# Reading a toxin's surface: an antibody Fv against a RelE/ParE family protein

Some protein surfaces ask a binder for two kinds of chemistry at once. This one sets oily leucines, isoleucines and a tryptophan among glutamates, arginines and a histidine. A side chain that suits one patch may sit badly a few ångströms away, so each position poses its own question: grease, charge, a hydrogen bond, or simply a small footprint?

The target is a type II toxin-antitoxin system RelE/ParE family toxin from the Chryseobacterium group, and the sequence shown may be one domain of it. Proteins of this family are the toxin halves of bacterial toxin-antitoxin pairs.

Target sequence: MFRVIWSHQAESDYLDTLQYWIRHNKSIKYSSKLMAEVEKKEKLIAENPNIGSPSEIDDVKYVLIDKNFSMYYRVNKEVIEILAFWDNRRDPENLNI

The binder is an antibody Fv, a heavy and a light variable domain. The prefixes H: and L: mark its chains, and residues are numbered sequentially along each.

Starting binder: VH: EVQLVESGGGLVQPGGSLRLSCAASGFTFNGLKISWVRQAPGKGLEWVATIDGSNDNTYYLDSVKGRFTISRDSSKNTLYLQMNSLRAEDTAVYYCAPPVSRNFTYWGQGTLVTVSS VL: DIQMTQSPSSLSASVGDRVTITCKASQNVYQFLAWYQQKPGKAPKTLIYLASRLLTGVPSRFSGSGSGTDFTLTISSLQPEDFATYFCLQWNSNPYTFGQGTKVEIK

The two are predicted to dock like this:
């Protein structure tokens, strides 16, 4: 089973997203669901490193978390590095990995 | 490996100024929130200021607003705290604190600021 | 500002004991609660960052629970190296605020 690590930027964006949606909705409901989906996808990738879709960046794959967010990752030996937690509505030119 | 190294502390008279630095290695401040946290002798921890590396928005403890300025220099990967109009109650060890996240266990070792006549 | 209140202020326990520290927020902070360990003369070390999520490398005897306003840090089997002061931090809203600390002494 591959070990999953997060880049500092990906982790920061993920946590900011959780905070934003709790404040916006005045409820933990969506952020709790998002956390559960992220954990599910981390396990899926750790068990099946090649399951993600190819991205426009060589050796970088992605999985959908839900319709709003994606995780971009790279497989390096026995480690999966989460490179971005991405809002799918943003301009793709701002994806900087 | 991540390292944060504070410097610039020292003894200063009330009303004086100091500039603290925190040099970072192993990561860049871009897109990250980095903070100054202080601890007066024998006291607890107090959050002082944060800069958001994605948009350079800044946030301050009320008692330091207007006197302290947090900033960064991307080219040197360094965080600053400019402290003006220092008071005796500003006496503390000042720490450079990383973002709250799963992988940031390490703070800097701190730099002592003593404000005394 | 959100006030964070820790209980107890200090405690003494034996190696192997289960230790529980609580933290109460004056307002809802959801899951944005972190726990820190500080030994004398040292910088703080982060233990927990989202109420219950341990940082990488933190021993599994540490656990966190709670959400909203009431939070708990538990050490399931106290070890000699766990002698320290523990702080909670709310990081839901600025200004971020710490609890006053809980000193854990080994008997």
């Amino acid at each position: 089973m591959f070990r999953v690590i997060w880049s500092h930027q990906a982790e920061s964006d993920y946590l900011d997203t959780l905070q934003y949606w709790i404040r916006h909705n005045k409820s933990i409901k969506y952020s709790s669901k998002l956390m559960a989906e992220v954990e599910k996808k981390e396990k899926l990738i750790a068990e099946n490193p090649n399951i993600g879709s190819p991205s426009e960046i060589d050796d970088v794959k992605y999985v959908l978390i839900d319709k709003n967010f994606s995780m971009y990752y790279r497989v390096n030996k026995e480690v999966i590095e989460i490179l971005a937690f991405w809002d799918n509505r943003r301009d793709p030119e701002n994806l900087n990995i | 490996e991540v390292q944060l190294v504070e410097s610039g502390g020292g003894l200063v008279q009330p009303g004086g100024s100091l500039r603290l630095s925190c040099a970072a290695s192993g990561f860049t401040f871009n897109g990250l929130k980095i903070s100054w946290v202080r601890q007066a002798p024998g006291k607890g921890l107090e959050w002082v200021a944060t800069i958001d590396g994605s948009n350079d928005n800044t946030y301050y403890l009320d008692s330091v607003k207007g006197r302290f300025t947090i900033s960064r220099d991307s080219s040197k990967n360094t965080l600053y705290l400019q402290m003006n109009s220092l008071r005796a109650e500003d006496t503390a060890v000042y720490y450079c604190a990383p973002p709250v996240s799963r992988n940031f266990t390490y703070w800097g070792q701190g730099t002592l600021v003593t404000v005394s006549s | 500002d959100i006030q964070m209140t820790q209980s107890p202020s200090s405690l003494s326990a034996s190696v192997g004991d289960r230790v529980t520290i609580t933290c109460k927020a004056s307002q809802n902070v959801y899951q944005f609660l972190a726990w820190y360990q500080q030994k004398p003369g040292k910088a703080p070390k982060t233990l927990i960052y989202l109420a219950s999520r341990l940082l990488t490398g933190v021993p599994s005897r540490f656990s966190g629970s709670g959400s909203g306003t009431d939070f708990t840090l538990t050490i399931s089997s106290l070890q000699p190296e766990d002698f320290a002061t523990y702080f909670c931090l709310q990081w839901n809203s600025n200004p971020y605020t710490f609890g006053q600390g809980t000193k854990v002494e080994i008997k």

The site is mostly helical, running from His8 through Ile28 and on to Glu39, with a strand around Trp6 beside it. Structures and outcomes alike are computed: each verdict condenses how a structure prediction model sees the interface, and no lab result stands behind it. Each mutant is compared with the working design, which changes only when a mutant is predicted to be better.

1. Imagine a version of this binder that differs from the working design only by H:F27V. How would its predicted affinity for the target compare? H:Phe27, in the first heavy-chain loop (CDR-H1), packs on target His8. Prediction: comparable affinity, roughly unchanged, so the working design stays as it is. H:Val27 still packs on His8. Nearby, H:Arg102 gives up its salt bridge with Glu11 while its backbone gains a hydrogen bond there, and L:Trp91 loses its contacts with Gln19. A smaller hydrophobic side chain probably covers His8 well enough that the aromatic ring is not essential.

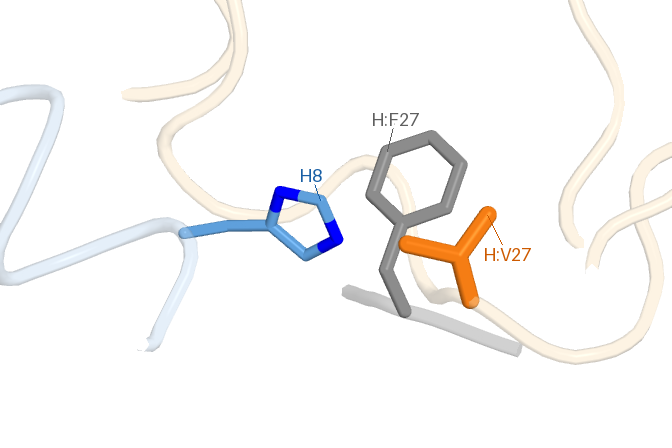
H:F27V in close-up, with the old side chain gray, the new one orange and target residue His8 blue. In every panel, a dashed line is a polar contact in that particular model; a bond that most other predictions lack is treated as absent in the text.

2. Does L:N92D help or hurt? L:Asn92 sits in CDR-L3, where its backbone hydrogen-bonds to target Arg23. The substitution swaps a neutral side chain for a negatively charged one of similar size. Prediction: it hurts, and the working design is kept. The model cannot place L:Asp92 reliably, so no contact can be credited to it. An acid near an arginine might look attractive on paper, and the contacts do not explain why it fares worse here.

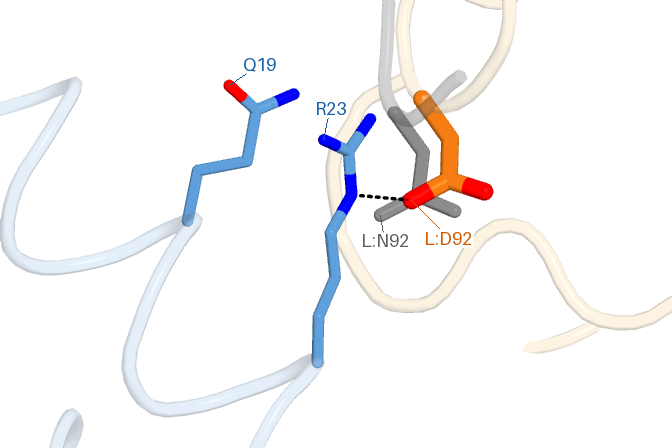
L:N92D in close-up, with target residues Gln19 and Arg23.

3. In which direction does the pair H:F104E and L:Q31V push predicted binding? H:Phe104, in CDR-H3, packs on target His8. L:Gln31, in CDR-L1, only grazes Ile28. Prediction: upward, and this mutant becomes the working design. H:Glu104 settles on no lasting partner in the target, while L:Val31 now packs firmly on Ile28. Valine's oily side chain likely suits isoleucine better than a polar glutamine does, but the two substitutions came together, so neither can claim the gain.

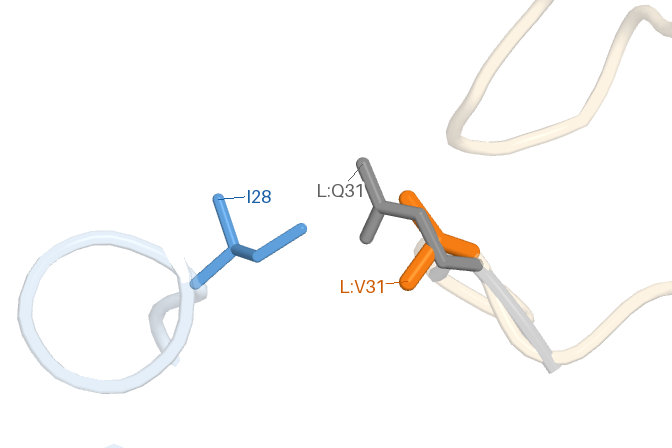
L:Q31V in close-up, with target residue Ile28.

4. Is this binder a worse binder after L:Y30R than the working design is? L:Tyr30, in CDR-L1, lays its ring against target Ile22 and Ile28. Prediction: yes, it is expected to bind far worse, and the mutant is dropped. The arginine has no dependable position in the model, so its new contacts are unknown. The likely trouble is a positive charge where a neutral aromatic ring had been covering two isoleucines.

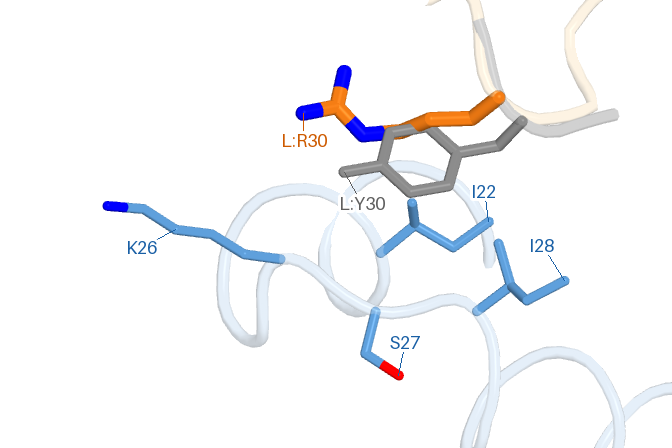
L:Y30R in close-up, with target residues Ile22, Lys26, Ser27 and Ile28.

5. Imagine a version of this binder that differs from the working design only by H:R102M. How would its predicted affinity compare? H:Arg102, in CDR-H3, packs on target Trp6 and Glu11, forms salt bridges with Glu11 and Glu42, and hydrogen-bonds to Glu11 through its backbone. Prediction: higher affinity, and H:Met102 joins the working design. The methionine gives up both salt bridges but keeps the backbone hydrogen bond, and it packs on Tyr14 and Leu15 as well as Trp6 and Glu11. Across the interface, L:Leu50 picks up Leu18 and Met35. An uncharged, oily side chain probably fits this pocket of mixed hydrophobic residues better than a charged one.

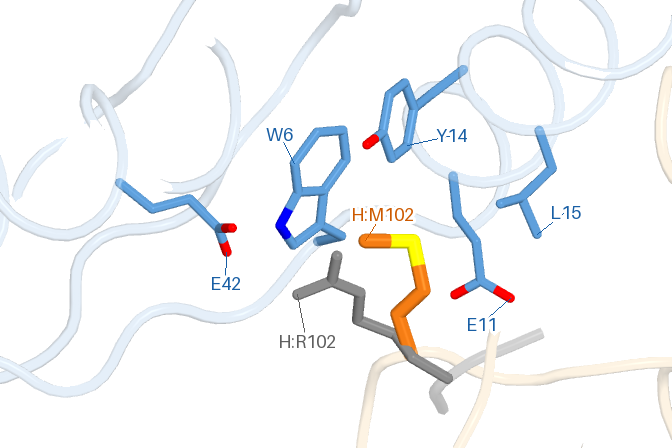
H:R102M in close-up, with target residues Trp6, Glu11, Tyr14, Leu15 and Glu42.

6. Does L:S93A help or hurt? L:Ser93 belongs to CDR-L3 but makes no lasting contact with the target. The substitution removes its hydroxyl and changes little else. Prediction: neither, so the working design stands. L:Ala93 makes no lasting contact either. With nothing to lose at the interface, a small change in polarity likely has little to act on.

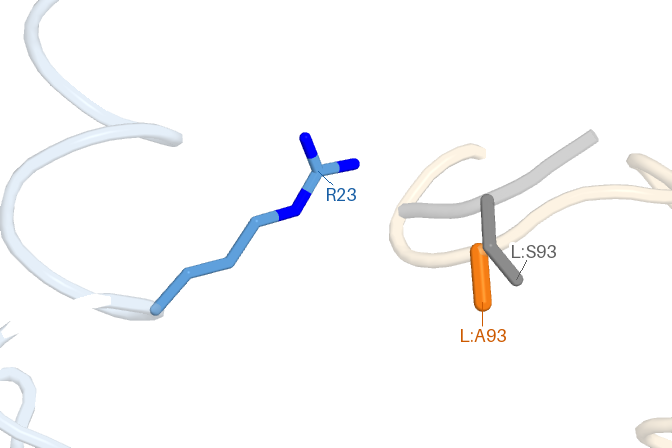
L:S93A in close-up, with target residue Arg23.

7. In which direction does the pair H:G31N and L:R53D push predicted binding? H:Gly31, in CDR-H1, lies near target Ser12 with only slight contact. L:Arg53, in CDR-L2, packs on Glu39 and forms a salt bridge with Glu42. Prediction: downward, and neither substitution is kept. H:Asn31 comes only slightly near Gln9, L:Asp53 only brushes Met35, and L:Leu50 loses its packing on Leu18 and Met35. Placing a negative charge near two glutamates is a plausible cause, though the share owed to H:Asn31 cannot be separated out.

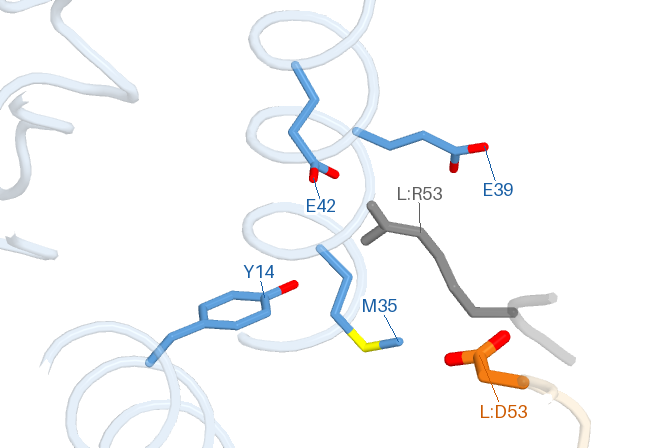
L:R53D in close-up, with target residues Tyr14, Met35, Glu39 and Glu42.

8. Is this binder a worse binder after H:L32A and H:M102K than the working design is? H:Leu32, in CDR-H1, packs on target His8. H:Met102 packs on Trp6, Glu11, Tyr14 and Leu15, and its backbone hydrogen-bonds to Glu11. Prediction: yes, it is expected to bind worse, and the working design is unchanged. H:Ala32 no longer holds His8. H:Lys102 gains a salt bridge with Glu42 and keeps most of the old packing, but loses Leu15. The new salt bridge evidently does not make up for the rest, and this mutant alone cannot say which substitution costs more.

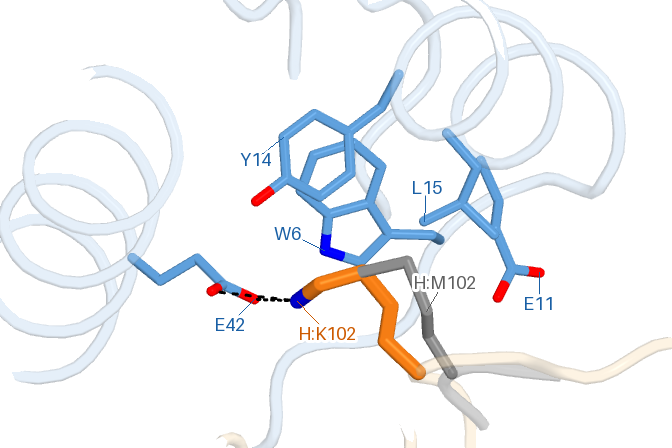
H:M102K in close-up, with target residues Trp6, Glu11, Tyr14, Leu15 and Glu42.

9. Imagine a version of this binder that differs from the working design only by H:S101F. How would its predicted affinity compare? H:Ser101, in CDR-H3, has only a light touch on target Glu11. Prediction: lower affinity, so the serine stays. H:Phe101 actually gains contacts, packing on His8 and Glu11 and hydrogen-bonding to Glu11 through its backbone. Meanwhile its neighbor H:Met102 loses Leu15, and L:Arg53 stops packing on Glu39. The large ring probably takes up room at the expense of better-placed neighbors.

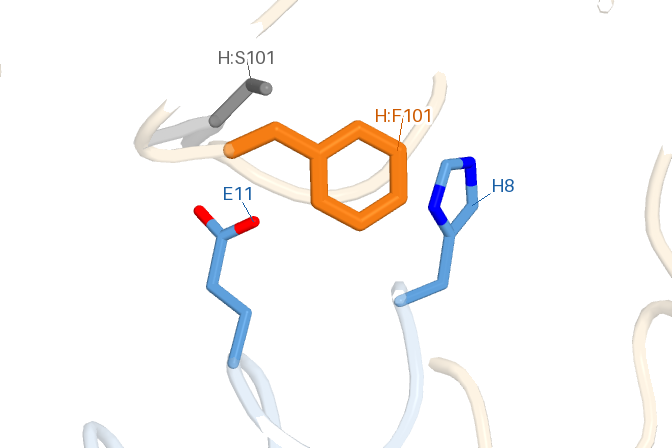
H:S101F in close-up, with target residues His8 and Glu11.

10. Does L:F32Q help or hurt? L:Phe32, in CDR-L1, packs on target Gln19 and Ile22. Prediction: it hurts, and the phenylalanine is kept. L:Gln32 retains only a faint contact with Gln19 and none with Ile22. The likely cost is hydrophobic cover, with no clear polar contact gained in return.

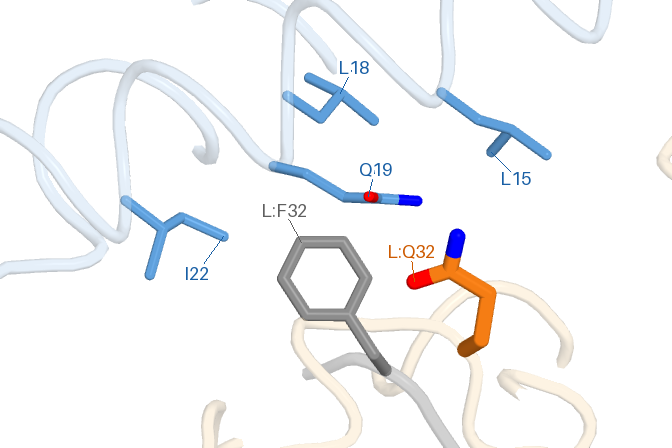
L:F32Q in close-up, with target residues Leu15, Leu18, Gln19 and Ile22.

11. In which direction does the pair L:R53K and L:W91T push predicted binding? L:Arg53 packs on target Glu39 and pairs with Glu42. L:Trp91, in CDR-L3, packs on Leu15. Prediction: downward, and the working design carries on without them. L:Lys53 stays charged, packs on Met35 and forms a salt bridge with Glu39. L:Thr91 loses Leu15 and only skims Gln19. Losing the broad aromatic side chain may be the larger cost, but the pair does not isolate it.

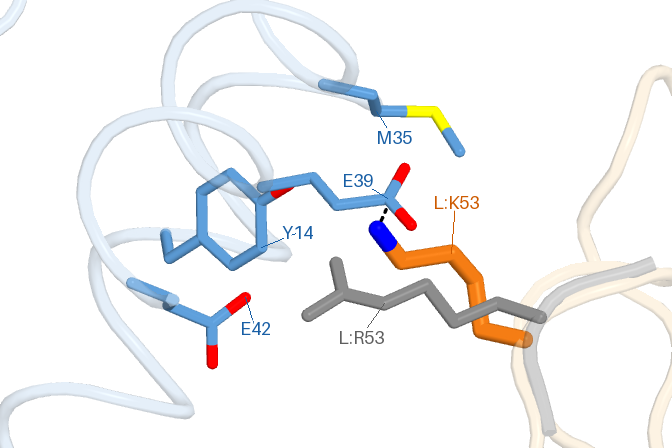
L:R53K in close-up, with target residues Tyr14, Met35, Glu39 and Glu42.

12. Is this binder a worse binder after L:L50R than the working design is? L:Leu50, in CDR-L2, packs on target Leu15, Leu18 and Met35. Prediction: yes, it is expected to bind worse, and the leucine remains. L:Arg50 keeps Met35 but loses both leucines. H:Met102 also lets go of Leu15, although the backbone of H:Gly31 gains a hydrogen bond to Ser12. A positive charge is probably a poor match for such an oily patch.

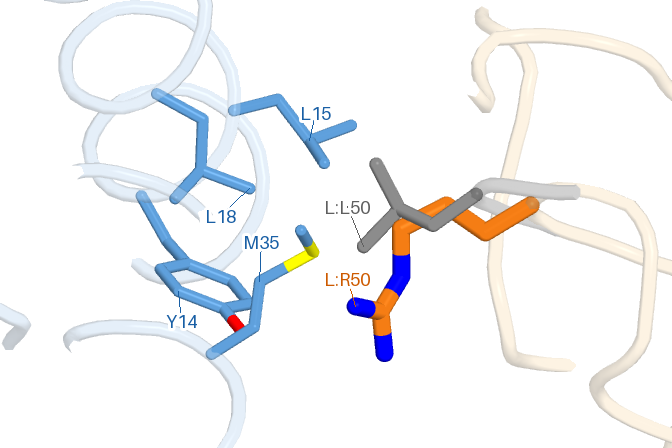
L:L50R in close-up, with target residues Tyr14, Leu15, Leu18 and Met35.

13. Imagine a version of this binder that differs from the working design only by H:F27L and H:M102W. How would its predicted affinity compare? H:Phe27 packs on target His8, while H:Met102 packs on Trp6, Glu11, Tyr14 and Leu15 and hydrogen-bonds to Glu11 through its backbone. Prediction: far lower affinity, and both substitutions are left behind. H:Leu27 finds no lasting contact, and H:Trp102 reaches only His8. H:Leu32 loses His8, and the side chain of H:Asn103 loses its hydrogen bond to the backbone of Trp6. Tryptophan may simply be too bulky for the methionine's place, though the two changes cannot be told apart.

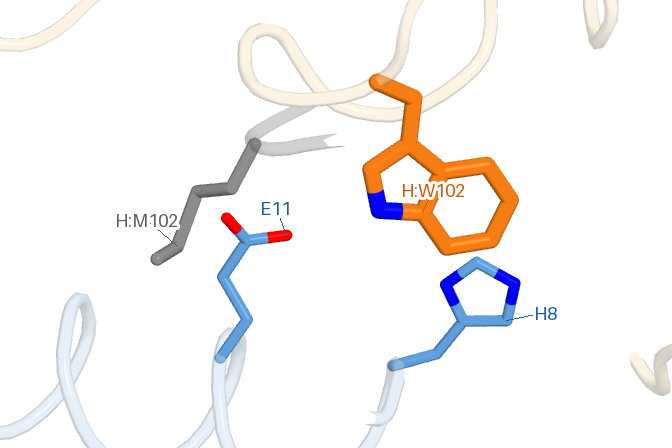
H:M102W in close-up, the old binder laid onto the new pose, with target residues His8 and Glu11.

14. Does L:Y30L help or hurt? L:Tyr30 packs on target Ile22 and Ile28, and leucine keeps the hydrophobic character without the ring. Prediction: it hurts, and the tyrosine stays. L:Leu30 packs on the same two isoleucines, so the list of contacts does not explain the loss. The missing aromatic surface is a possible reason.

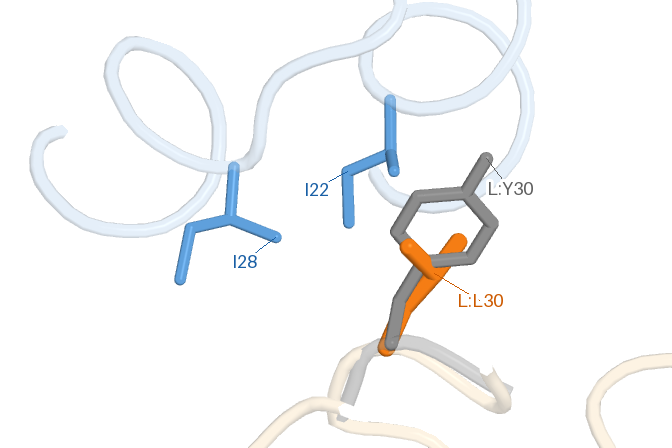
L:Y30L in close-up, with target residues Ile22 and Ile28.

15. In which direction does H:N103D push predicted binding? H:Asn103, in CDR-H3, packs on target Ile5 and Trp6, and its side chain hydrogen-bonds to the backbone of Trp6. Prediction: sharply downward, so the asparagine is retained. The model gives H:Asp103 no trustworthy placement. The substitution barely alters size but adds a negative charge, which probably disrupts a spot that suited a neutral polar group.

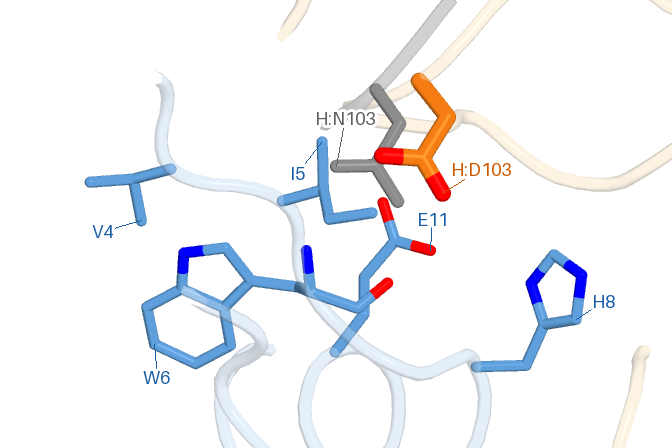
H:N103D in close-up, with target residues Val4, Ile5, Trp6, His8 and Glu11.

16. Is this binder a worse binder after L:F32N than the working design is? L:Phe32 packs on target Gln19 and Ile22. Prediction: no, it is expected to bind about the same, and the working design does not change. L:Asn32 gives up that packing and forms a hydrogen bond to Gln19, while L:Trp91 loses Leu15. The new polar contact may offset the lost hydrophobic cover, something the longer glutamine did not manage.

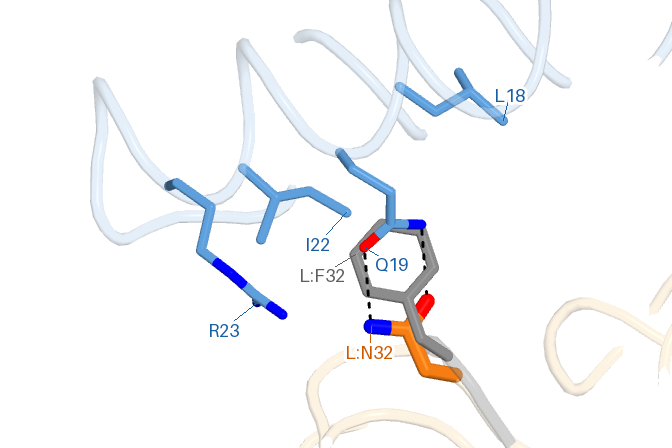
L:F32N in close-up, with target residues Leu18, Gln19, Ile22 and Arg23.

17. Imagine a version of this binder that differs from the working design only by L:R53S. How would its predicted affinity compare? L:Arg53 packs on target Glu39 and holds a salt bridge with Glu42. Prediction: higher affinity, and L:Ser53 enters the working design. The short serine drops the salt bridge and hydrogen-bonds to Glu39 instead. A small, neutral polar group seems to satisfy this edge without needing a long charged side chain.

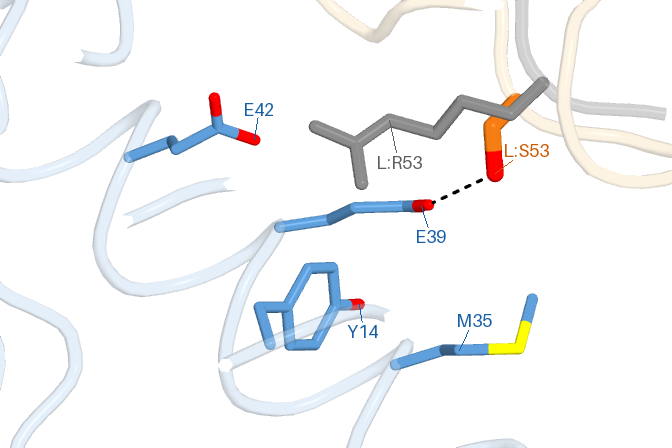
L:R53S in close-up, with target residues Tyr14, Met35, Glu39 and Glu42.

18. Does H:L32A help or hurt? H:Leu32 packs on target His8, and alanine trims that side chain to a stub. Prediction: neither, and the working design keeps its leucine. H:Ala32 has no lasting contact with the target, so the His8 packing is probably worth little here. That hints that H:Lys102 was the heavier burden in the earlier double mutant, although L:53 has changed since then.

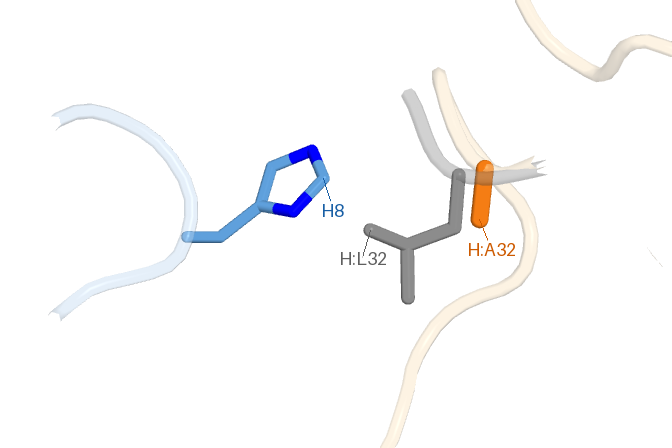
H:L32A in close-up, with target residue His8.

The best design overall is the one reached with L:R53S. It carries H:R102M, H:F104E, L:Q31V and L:R53S, and it is predicted to be far better than the starting binder, with moderate confidence in its modelled interface.

Final binder: VH: EVQLVESGGGLVQPGGSLRLSCAASGFTFNGLKISWVRQAPGKGLEWVATIDGSNDNTYYLDSVKGRFTISRDSSKNTLYLQMNSLRAEDTAVYYCAPPVSMNETYWGQGTLVTVSS VL: DIQMTQSPSSLSASVGDRVTITCKASQNVYVFLAWYQQKPGKAPKTLIYLASSLLTGVPSRFSGSGSGTDFTLTISSLQPEDFATYFCLQWNSNPYTFGQGTKVEIK

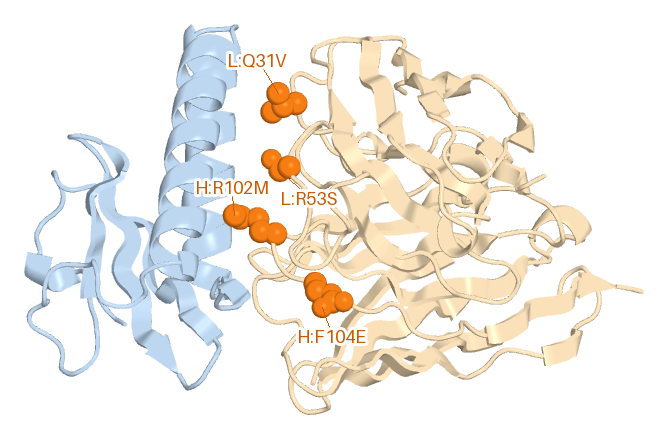
The whole final complex, target pale blue and binder pale orange, with the side chains that differ from the start as orange spheres.

What does this target want from a binder? The predictions favor a greasy center with neutral polar contacts around it. At H:102, a flexible, uncharged methionine suits the pocket of Trp6, Glu11, Tyr14 and Leu15. Arginine ranks below it, and lysine and tryptophan also fare worse, though each of those came with a second substitution. Next door, H:103 favors asparagine, which holds the backbone of Trp6, and H:101 favors a small serine over a bulky phenylalanine.

On the light chain, L:30 calls for an aromatic tyrosine over Ile22 and Ile28, since leucine falls short and arginine does far worse. L:50 favors leucine against the oily patch near Met35. L:53 does well with a small neutral serine beside Glu39; aspartate and lysine did worse there, but only in pairs. Valine at L:31 and tryptophan at L:91 look sensible for packing on Ile28 and Leu15, yet neither was tested alone.

Other positions are more forgiving. H:27 accepts valine, H:32 accepts alanine, and L:32 accepts asparagine but not glutamine. The predictions advise against placing charge on the hydrophobic patches, against assuming that a new salt bridge pays for lost packing, and against counting contacts as proof of improvement: H:S101F gained some and was still predicted to be worse.